The target was a DUF4367 domain-containing protein from Bacillaceae.

Target sequence: MKFKLTYLMLGLLVVLAACNSGGGSSTENQLETLKDNYPEVKTELEKLPEEFRNEITVPSKKSVPLDVSEVEAVAETKLKPYGMNFYYVEDEKRLNVSIKDQKGIDVSLGKDSNQELDNDINGYYSEGGGISKLMWLSENKNALYSIQGVVPPEQDSPFKKEEMVEIANSIIQQRK

Starting minibinder: GIKFIDYSEVRKQAEELIKKGIDPDEALKAILKILEKNNIYYSSPDVEIIKYYLKNAKEKLKKQ

Computed backbone of the complex, before any changes:
């Protein structure tokens, strides 16, 4: 009797893992899982030089406070610095993840950073106009990360400061 | 240094332009020119947010 129940629980976990293949791994498989599930992610990444492509990290699935139905990707290669954008979509709600190539560019977020992140990284958090935004430089300073939580007006946002920090830290922890 | 978009200010700009009867596509161009004039960097996600503000402002005007 216990074996049948255990088998059913394992079956349920397998089904959830199959539905969530984009979030099945902890670190280096997050981007690969997106590439497998959303062909345009691979196509857009291939537009980038390998050196910048190696700077690209996406949040862990569990850190994203949405029931994601779609991930869209757009590389920005017409002008330097190059960029990569990911859009995690649930209906009208979005998490935008933007990575900008900063290698060889003297960039500063300024002295007035207002949010401590993991690994002694300091970021800028702001809210306004229905947007939560958090920005930080990668540890090696070769990439500028920006995440934006977007919700329709007058809806409760799942993107409070704490959620935004968790998303950022899931990216930062993967880049060790 | 990097200058950041002030989304509250951009939202107000979007609402003002729509109230003046400016077409949303022309209002988008105007807002982007203001950002460029002030050396404020923007990328595709920011453009999508500005379009969202313009759409929302247009819908609000119709309800009045």
């Amino acid at each position: 009797m216990k074996f049948k129940l255990t088998y059913l629980m394992l079956g349920l976990l397998v089904v959830l893992a199959a539905c969530n293949s984009g979030g099945g791994s902890s670190t280096e498989n997050q981007l690969e899982t997106l590439k497998d599930n959303y062909p345009e992610v691979k196509t857009e990444l291939e537009k980038l030089p390998e050196e910048f492509r190696n700077e690209i990290t996406v949040p862990s699935k569990k850190s994203v406070p949405l029931d994601v139905s779609e991930v869209e990707a757009v590389a920005e290669t017409k002008l330097k610095p190059y960029g990569m954008n990911f859009y995690y979509v649930e209906d009208e709600k979005r998490l935008n993840v933007s990575i900008k190539d900063q290698k060889g560019i003297d960039v500063s977020l300024g002295k007035d950073s207002n949010q401590e992140l993991d690994n002694d990284i300091n970021g800028y958090y702001s809210e306004g106009g229905g947007i939560s935004k958090l920005m930080w430089l990668s540890e090696n300073k070769n990439a500028l990360y920006s995440i934006q939580g977007v919700v329709p007006p007058e809806q409760d946002s799942p993107f409070k400061k704490e959620e935004m920090v968790e998303i950022a830290n899931s990216i930062i922890q993967q880049r060790k | 240094g990097i200058k950041f978009i002030d989304y509250s200010e951009v939202r107000k700009q979007a609402e003002e332009l729509i109230k003046k009867g400016i077409d949303p596509d022309e209002a988008l161009k105007a807002i982007l020119k203001i950002l460029e004039k002030n050396n404020i960097y923007y990328s595709s996600p920011d453009v999508e947010i500005i379009k969202y503000y313009l759409k929302n402002a247009k819908e609000k005007l119709k309800k009045q």

Every structure and every effect on binding described here came from computation, not experiment.

The G1T design was built from the starting sequence and was predicted to bind neither more strongly nor more weakly. At the binder's N-terminus, Gly1 grazed target Ser108, and threonine added only a brush with Leu109. The substitution was not kept.

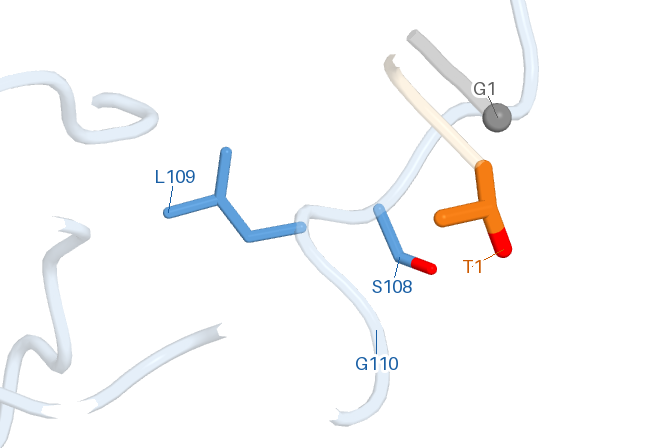
G1T beside target Ser108, Leu109 and Gly110, with the old side chain gray, the new one orange and target residues blue. Each close-up shows one of several predicted models, with close polar atoms joined by dashes; some don't hold up in repeat predictions, and the text doesn't count them.

The S8D/I34Y design showed better predicted binding and became the parent sequence. In helix 1, Asp8 kept serine's hydrogen bond to the backbone of target Gly129 and also settled against Gly128. Binder position 34, in helix 2, made no lasting target contact before or after. That made Asp8 the more obvious explanation, but neither substitution was tested alone.

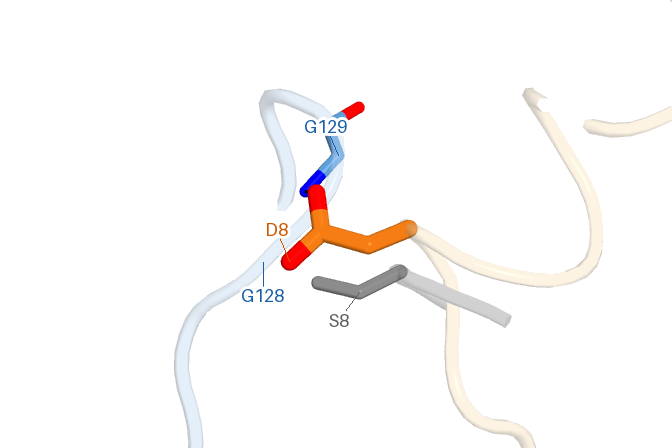
S8D next to target Gly128 and Gly129.

With R11L, Y52M and K62D, modelled engagement with the target remained about steady, and the parent sequence stood. In helix 1, Leu11 lost most of arginine's contact with target Gly129. In helix 3, Met52 traded tyrosine's glancing contacts for packing against target Val150, while position 62 stayed off the interface. A loss and a gain may have cancelled.

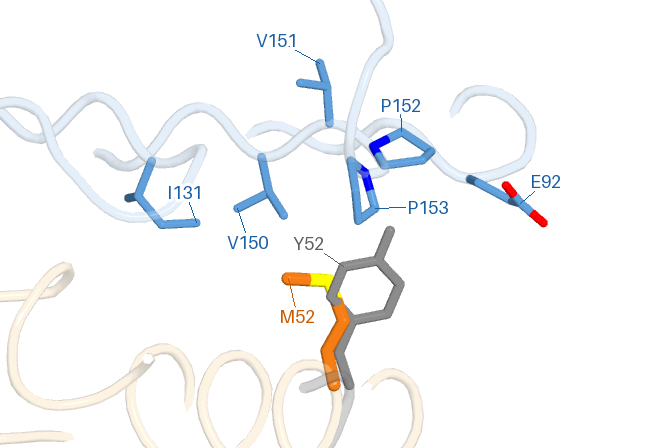
Y52M among target Glu92, Ile131, Val150, Val151, Pro152 and Pro153.

P45I gave a worse predicted binder and was dropped. Pro45, near the start of binder helix 3, rested on target strand residues Asn85, Tyr87 and Asn96. Isoleucine kept these and reached Ser98 and Gln148, and binder Ser44 gained a hydrogen bond to target Asn85. The added contacts did not explain the decline, though proline's compact, rigid ring may have suited the first turn of the helix better.

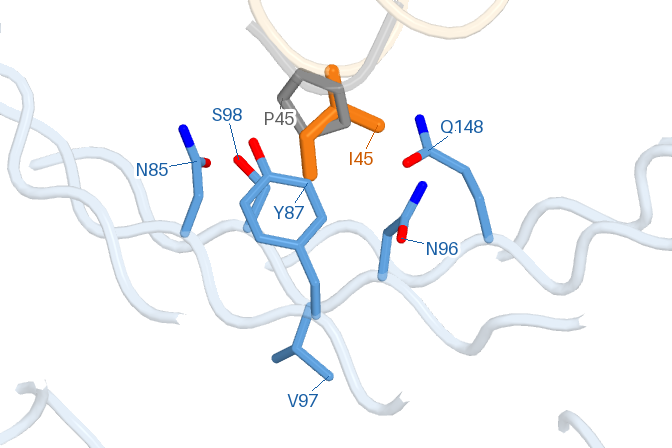
P45I against target Asn85, Tyr87, Asn96, Ser98 and Gln148.

After F4M, S44E and D46E, the binder showed a large loss in predicted affinity, so the parent sequence was retained. Its loop residue Phe4 had lain against target Tyr124 and Met135, while Ser44 and Asp46 in helix 3 had hydrogen-bonded to target Glu76 and Gln148, respectively. The new design could not be placed reliably. Losing the aromatic ring, putting a carboxylate beside Glu76 or lengthening residue 46 could each have contributed.

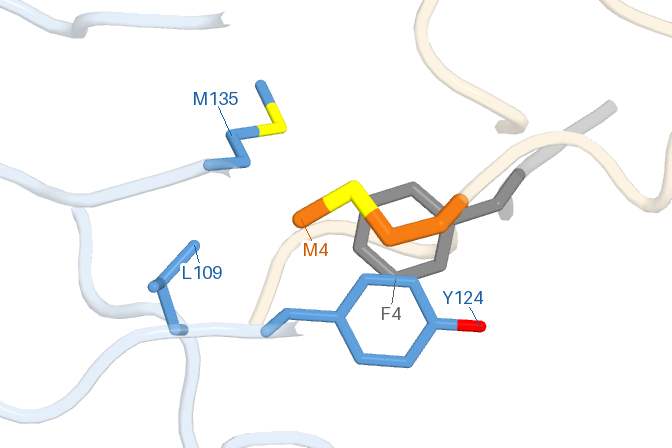
F4M near target Leu109, Tyr124 and Met135.

Once I49K was introduced, the binder was expected to hold the target far more loosely, and the substitution was discarded. Ile49 in helix 3 had nestled against target Ile131 and Val150, whereas lysine yielded no trustworthy binding geometry. The likely cost was pushing a charge into a hydrophobic patch.

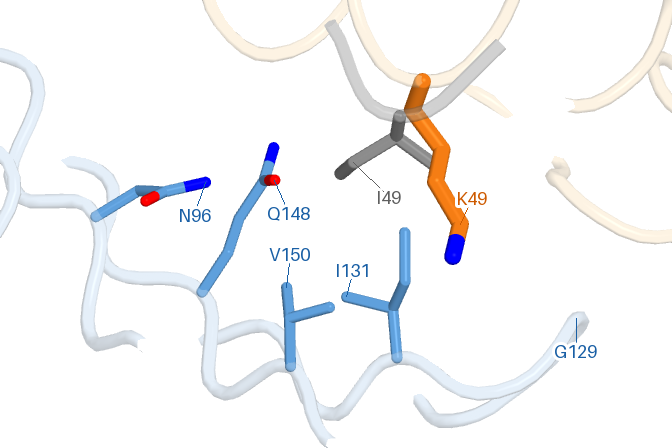
I49K facing target Ile131, Gln148 and Val150.

The Y7Q design was built from the parent sequence and came out as the weaker predicted binder, so it was set aside. Tyr7 in helix 1 had leaned on target Ile131 and Lys133 and hydrogen-bonded to Lys133 and Gln148. Gln7 instead touched target Ser126, Glu127 and Lys133, with a backbone hydrogen bond to Ser126. Binder Asp8 and Arg11 let go of the target's Gly128–Gly129 segment, while binder Phe4 and Tyr41 picked up target Leu144. The tyrosine seemed to help position the whole helix.

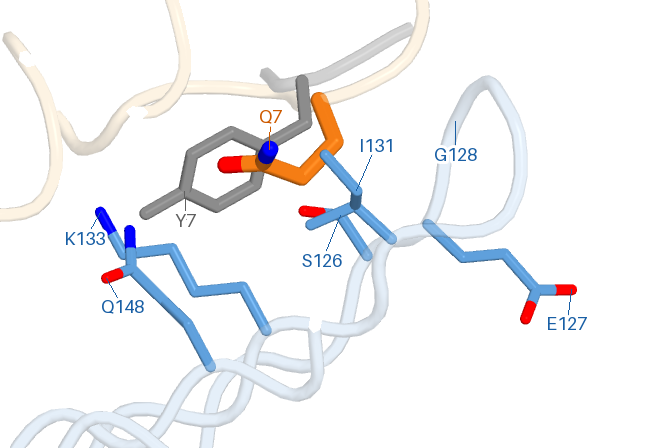
Y7Q, with the old binder laid onto the new pose, near target Ser126, Glu127, Ile131, Lys133 and Gln148.

The S43D design showed essentially unchanged predicted binding and was not carried forward. In the binder loop before helix 3, Ser43 had only skimmed target Ser98, and aspartate hydrogen-bonded to it. The cost of stripping water from a carboxylate may have offset that bond.

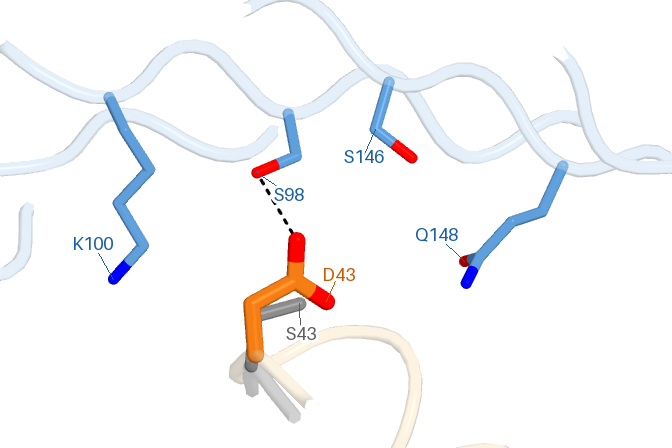
S43D beside target Ser98, Lys100, Ser146 and Gln148.

With G1E and I49F, modelled engagement faded sharply, leaving no dependable complex, and neither was kept. Binder Gly1 had no stable target contact, so suspicion fell on position 49, where a rigid phenyl ring may not have fitted against target Ile131 and Val150. An effect of G1E could not be excluded.

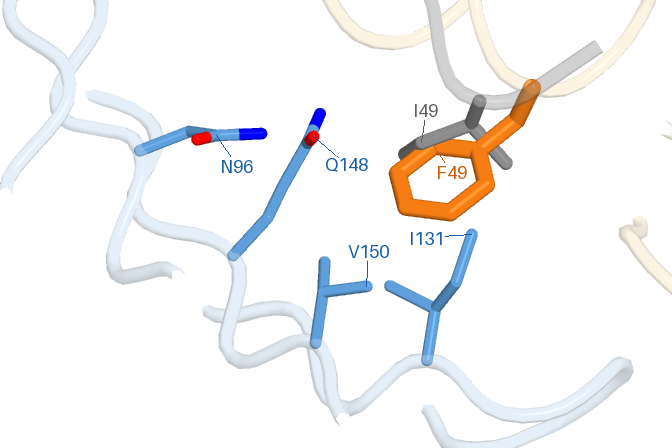
I49F among target Asn96, Ile131, Gln148 and Val150.

Y7F, D46N and Y53F gave a far worse predicted binder, with no reliable placement, and were dropped. Binder Tyr7 had hydrogen-bonded to target Lys133 and Gln148, Asp46 to target Gln148, and Tyr53 in helix 3 to the backbone of target Gly129. The substitutions largely preserved shape while removing the hydroxyls and a charge, which suggested that this polar chemistry mattered as a group.

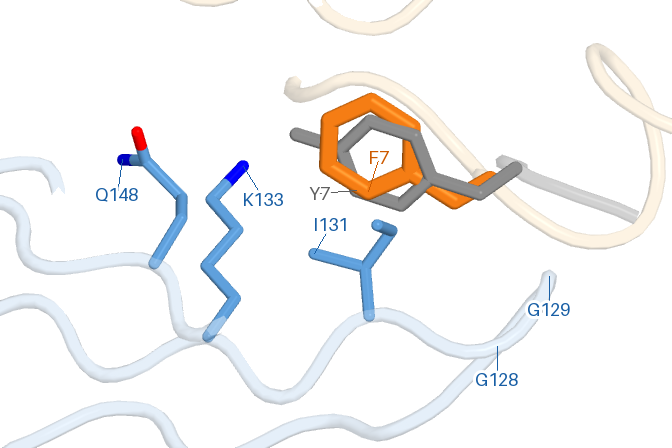
Y7F near target Ile131, Lys133 and Gln148.

After Y52M alone, the binder showed a gain in predicted affinity, and this design became the parent sequence. Tyr52 had merely brushed target Glu92, Val151, Pro152 and Pro153, whereas Met52 sat against target Val150. A flexible, nonpolar side chain probably fitted that surface better. The result also implied that R11L, K62D or both had masked the benefit earlier.

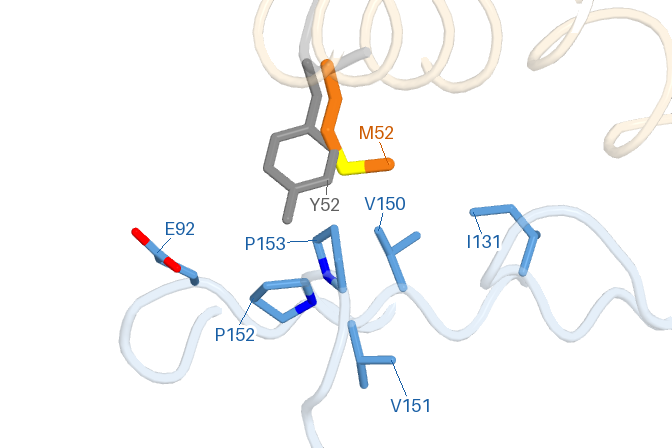
Y52M alongside target Glu92, Val150, Val151, Pro152 and Pro153.

Once R11Y, E48K and N56H were introduced, the binder was computed to hold the target more tightly, and all three entered the parent sequence. Tyr11 lay against target Pro153, where arginine had contacted Gly129. In helix 3, Lys48 reached target Tyr87, whereas glutamate had lacked a steady partner, and His56 kept asparagine's contact with Pro153. Binder Met52 also extended onto target Val151 and Pro152. Aromatic rings stack well on proline, and the added packing apparently outweighed like charges meeting, with binder Lys48 near target Arg94 and binder Glu15 near target Glu154. No single substitution could be credited.

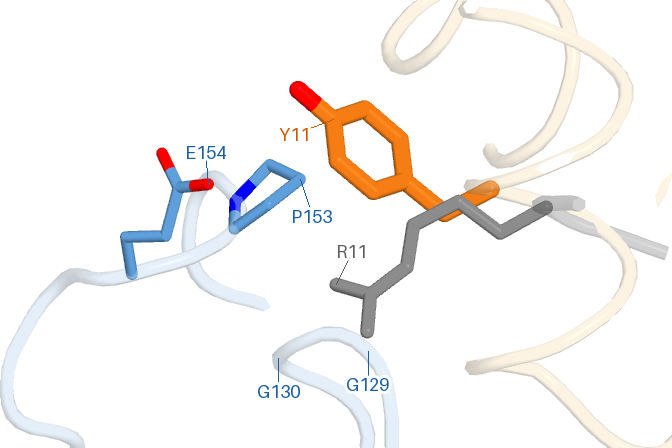
R11Y near target Gly129, Gly130, Pro153 and Glu154.

The K48Y design, built from this new parent sequence, was predicted to be the weaker binder, so lysine stayed. Tyrosine removed the like-charge pairing with target Arg94, touching and hydrogen-bonding to it instead, but gave up target Tyr87. The Tyr87 contact may have mattered more, although the contacts alone did not settle this.

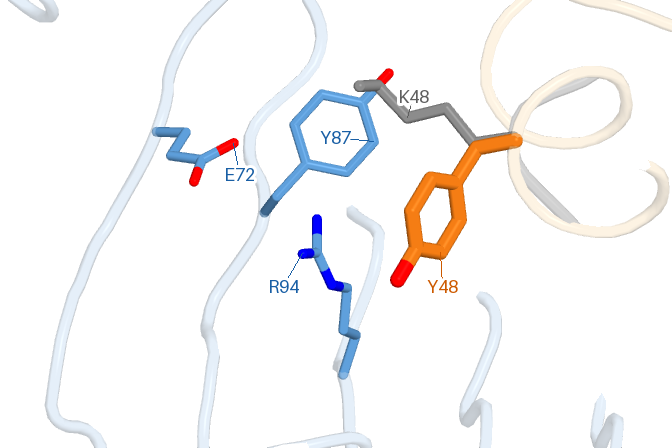
K48Y beside target Glu72, Tyr87 and Arg94.

The P45H design showed far poorer predicted binding and was discarded. Proline had fitted against target Asn85, Tyr87 and Asn96, but histidine gave no credible arrangement. As with isoleucine, a larger residue lacking proline's backbone constraint seemed ill-suited to this spot.

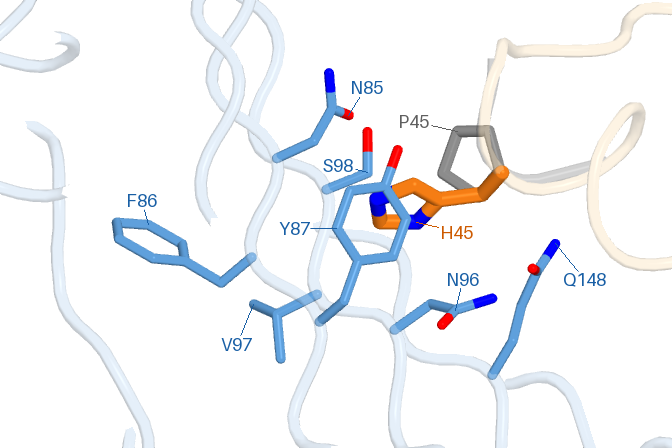
P45H against target Asn85, Tyr87 and Asn96.

With Y41M and Y53T, modelled engagement fell steeply, the binder's position became uncertain, and the parent sequence stood. Binder loop residue Tyr41 had no persistent contact at this stage, while Tyr53 had touched target Gly129 and Pro153 and hydrogen-bonded to the Gly129 backbone. Threonine was probably too short to bridge those loops, though its effect was not isolated.

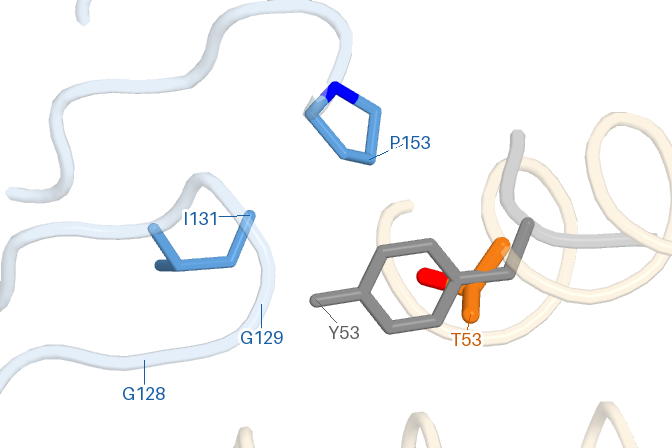
Y53T among target Gly128, Gly129, Ile131 and Pro153.

S43D, tried on the updated parent sequence, gave no appreciable change in predicted binding and was left out. Binder Ser43 had no steady partner, and aspartate again hydrogen-bonded to target Ser98 without evident benefit.

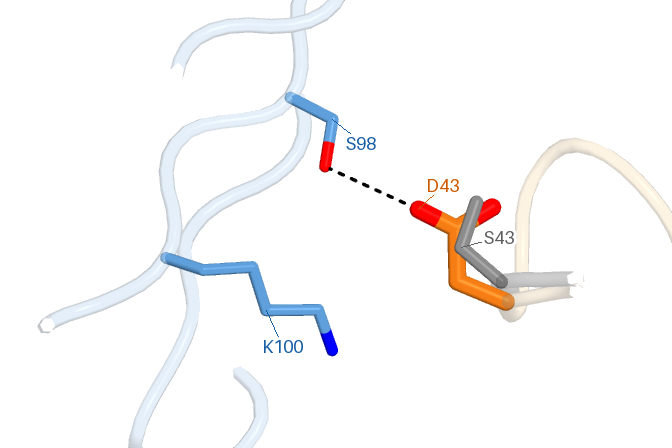
S43D next to target Ser98 and Lys100.

The best design overall carried S8D, R11Y, I34Y, E48K, Y52M and N56H, and was predicted to bind far better than the start, in a confidently modelled complex.

Final minibinder: GIKFIDYDEVYKQAEELIKKGIDPDEALKAILKYLEKNNIYYSSPDVKIIKMYLKHAKEKLKKQ

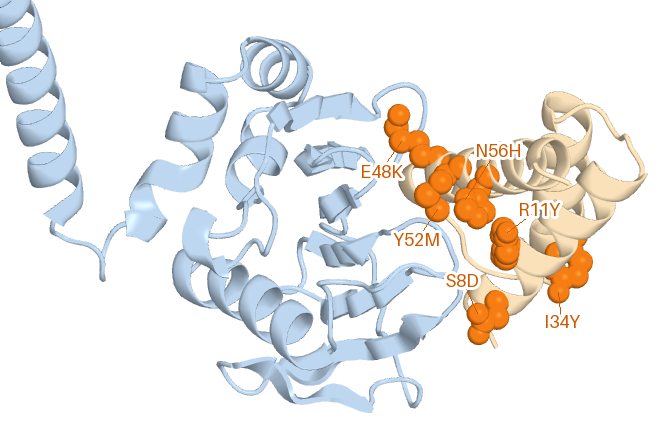
The whole final complex, with the target pale blue, the binder pale orange and side chains that differ from the start as orange spheres.

For this target, the predictions favored a nonpolar stripe along binder helix 3: compact Pro45 on target Asn85, Tyr87 and Asn96, aliphatic Ile49 on target Ile131 and Val150, and flexible Met52 on target Val150 through Pro152. Around it they favored hydrogen bonds from Tyr7 to target Lys133 and Gln148. On evidence from combined substitutions only, they also favored Ser44 bonding to target Glu76, Asp46 to target Gln148, and Asp8 and Tyr53 to the target's Gly129 backbone, along with aromatic Phe4 on target Tyr124 and Met135, and Tyr11 and His56 on target Pro153. At binder position 48, lysine against target Tyr87 was preferred to tyrosine.

The predictions argued against larger residues at binder position 45, charge and probably aromatic bulk at 49, and replacing the tyrosine at 7 or, less certainly, 53. An added hydrogen bond, as at 43 or 48, was not enough by itself to improve predicted binding.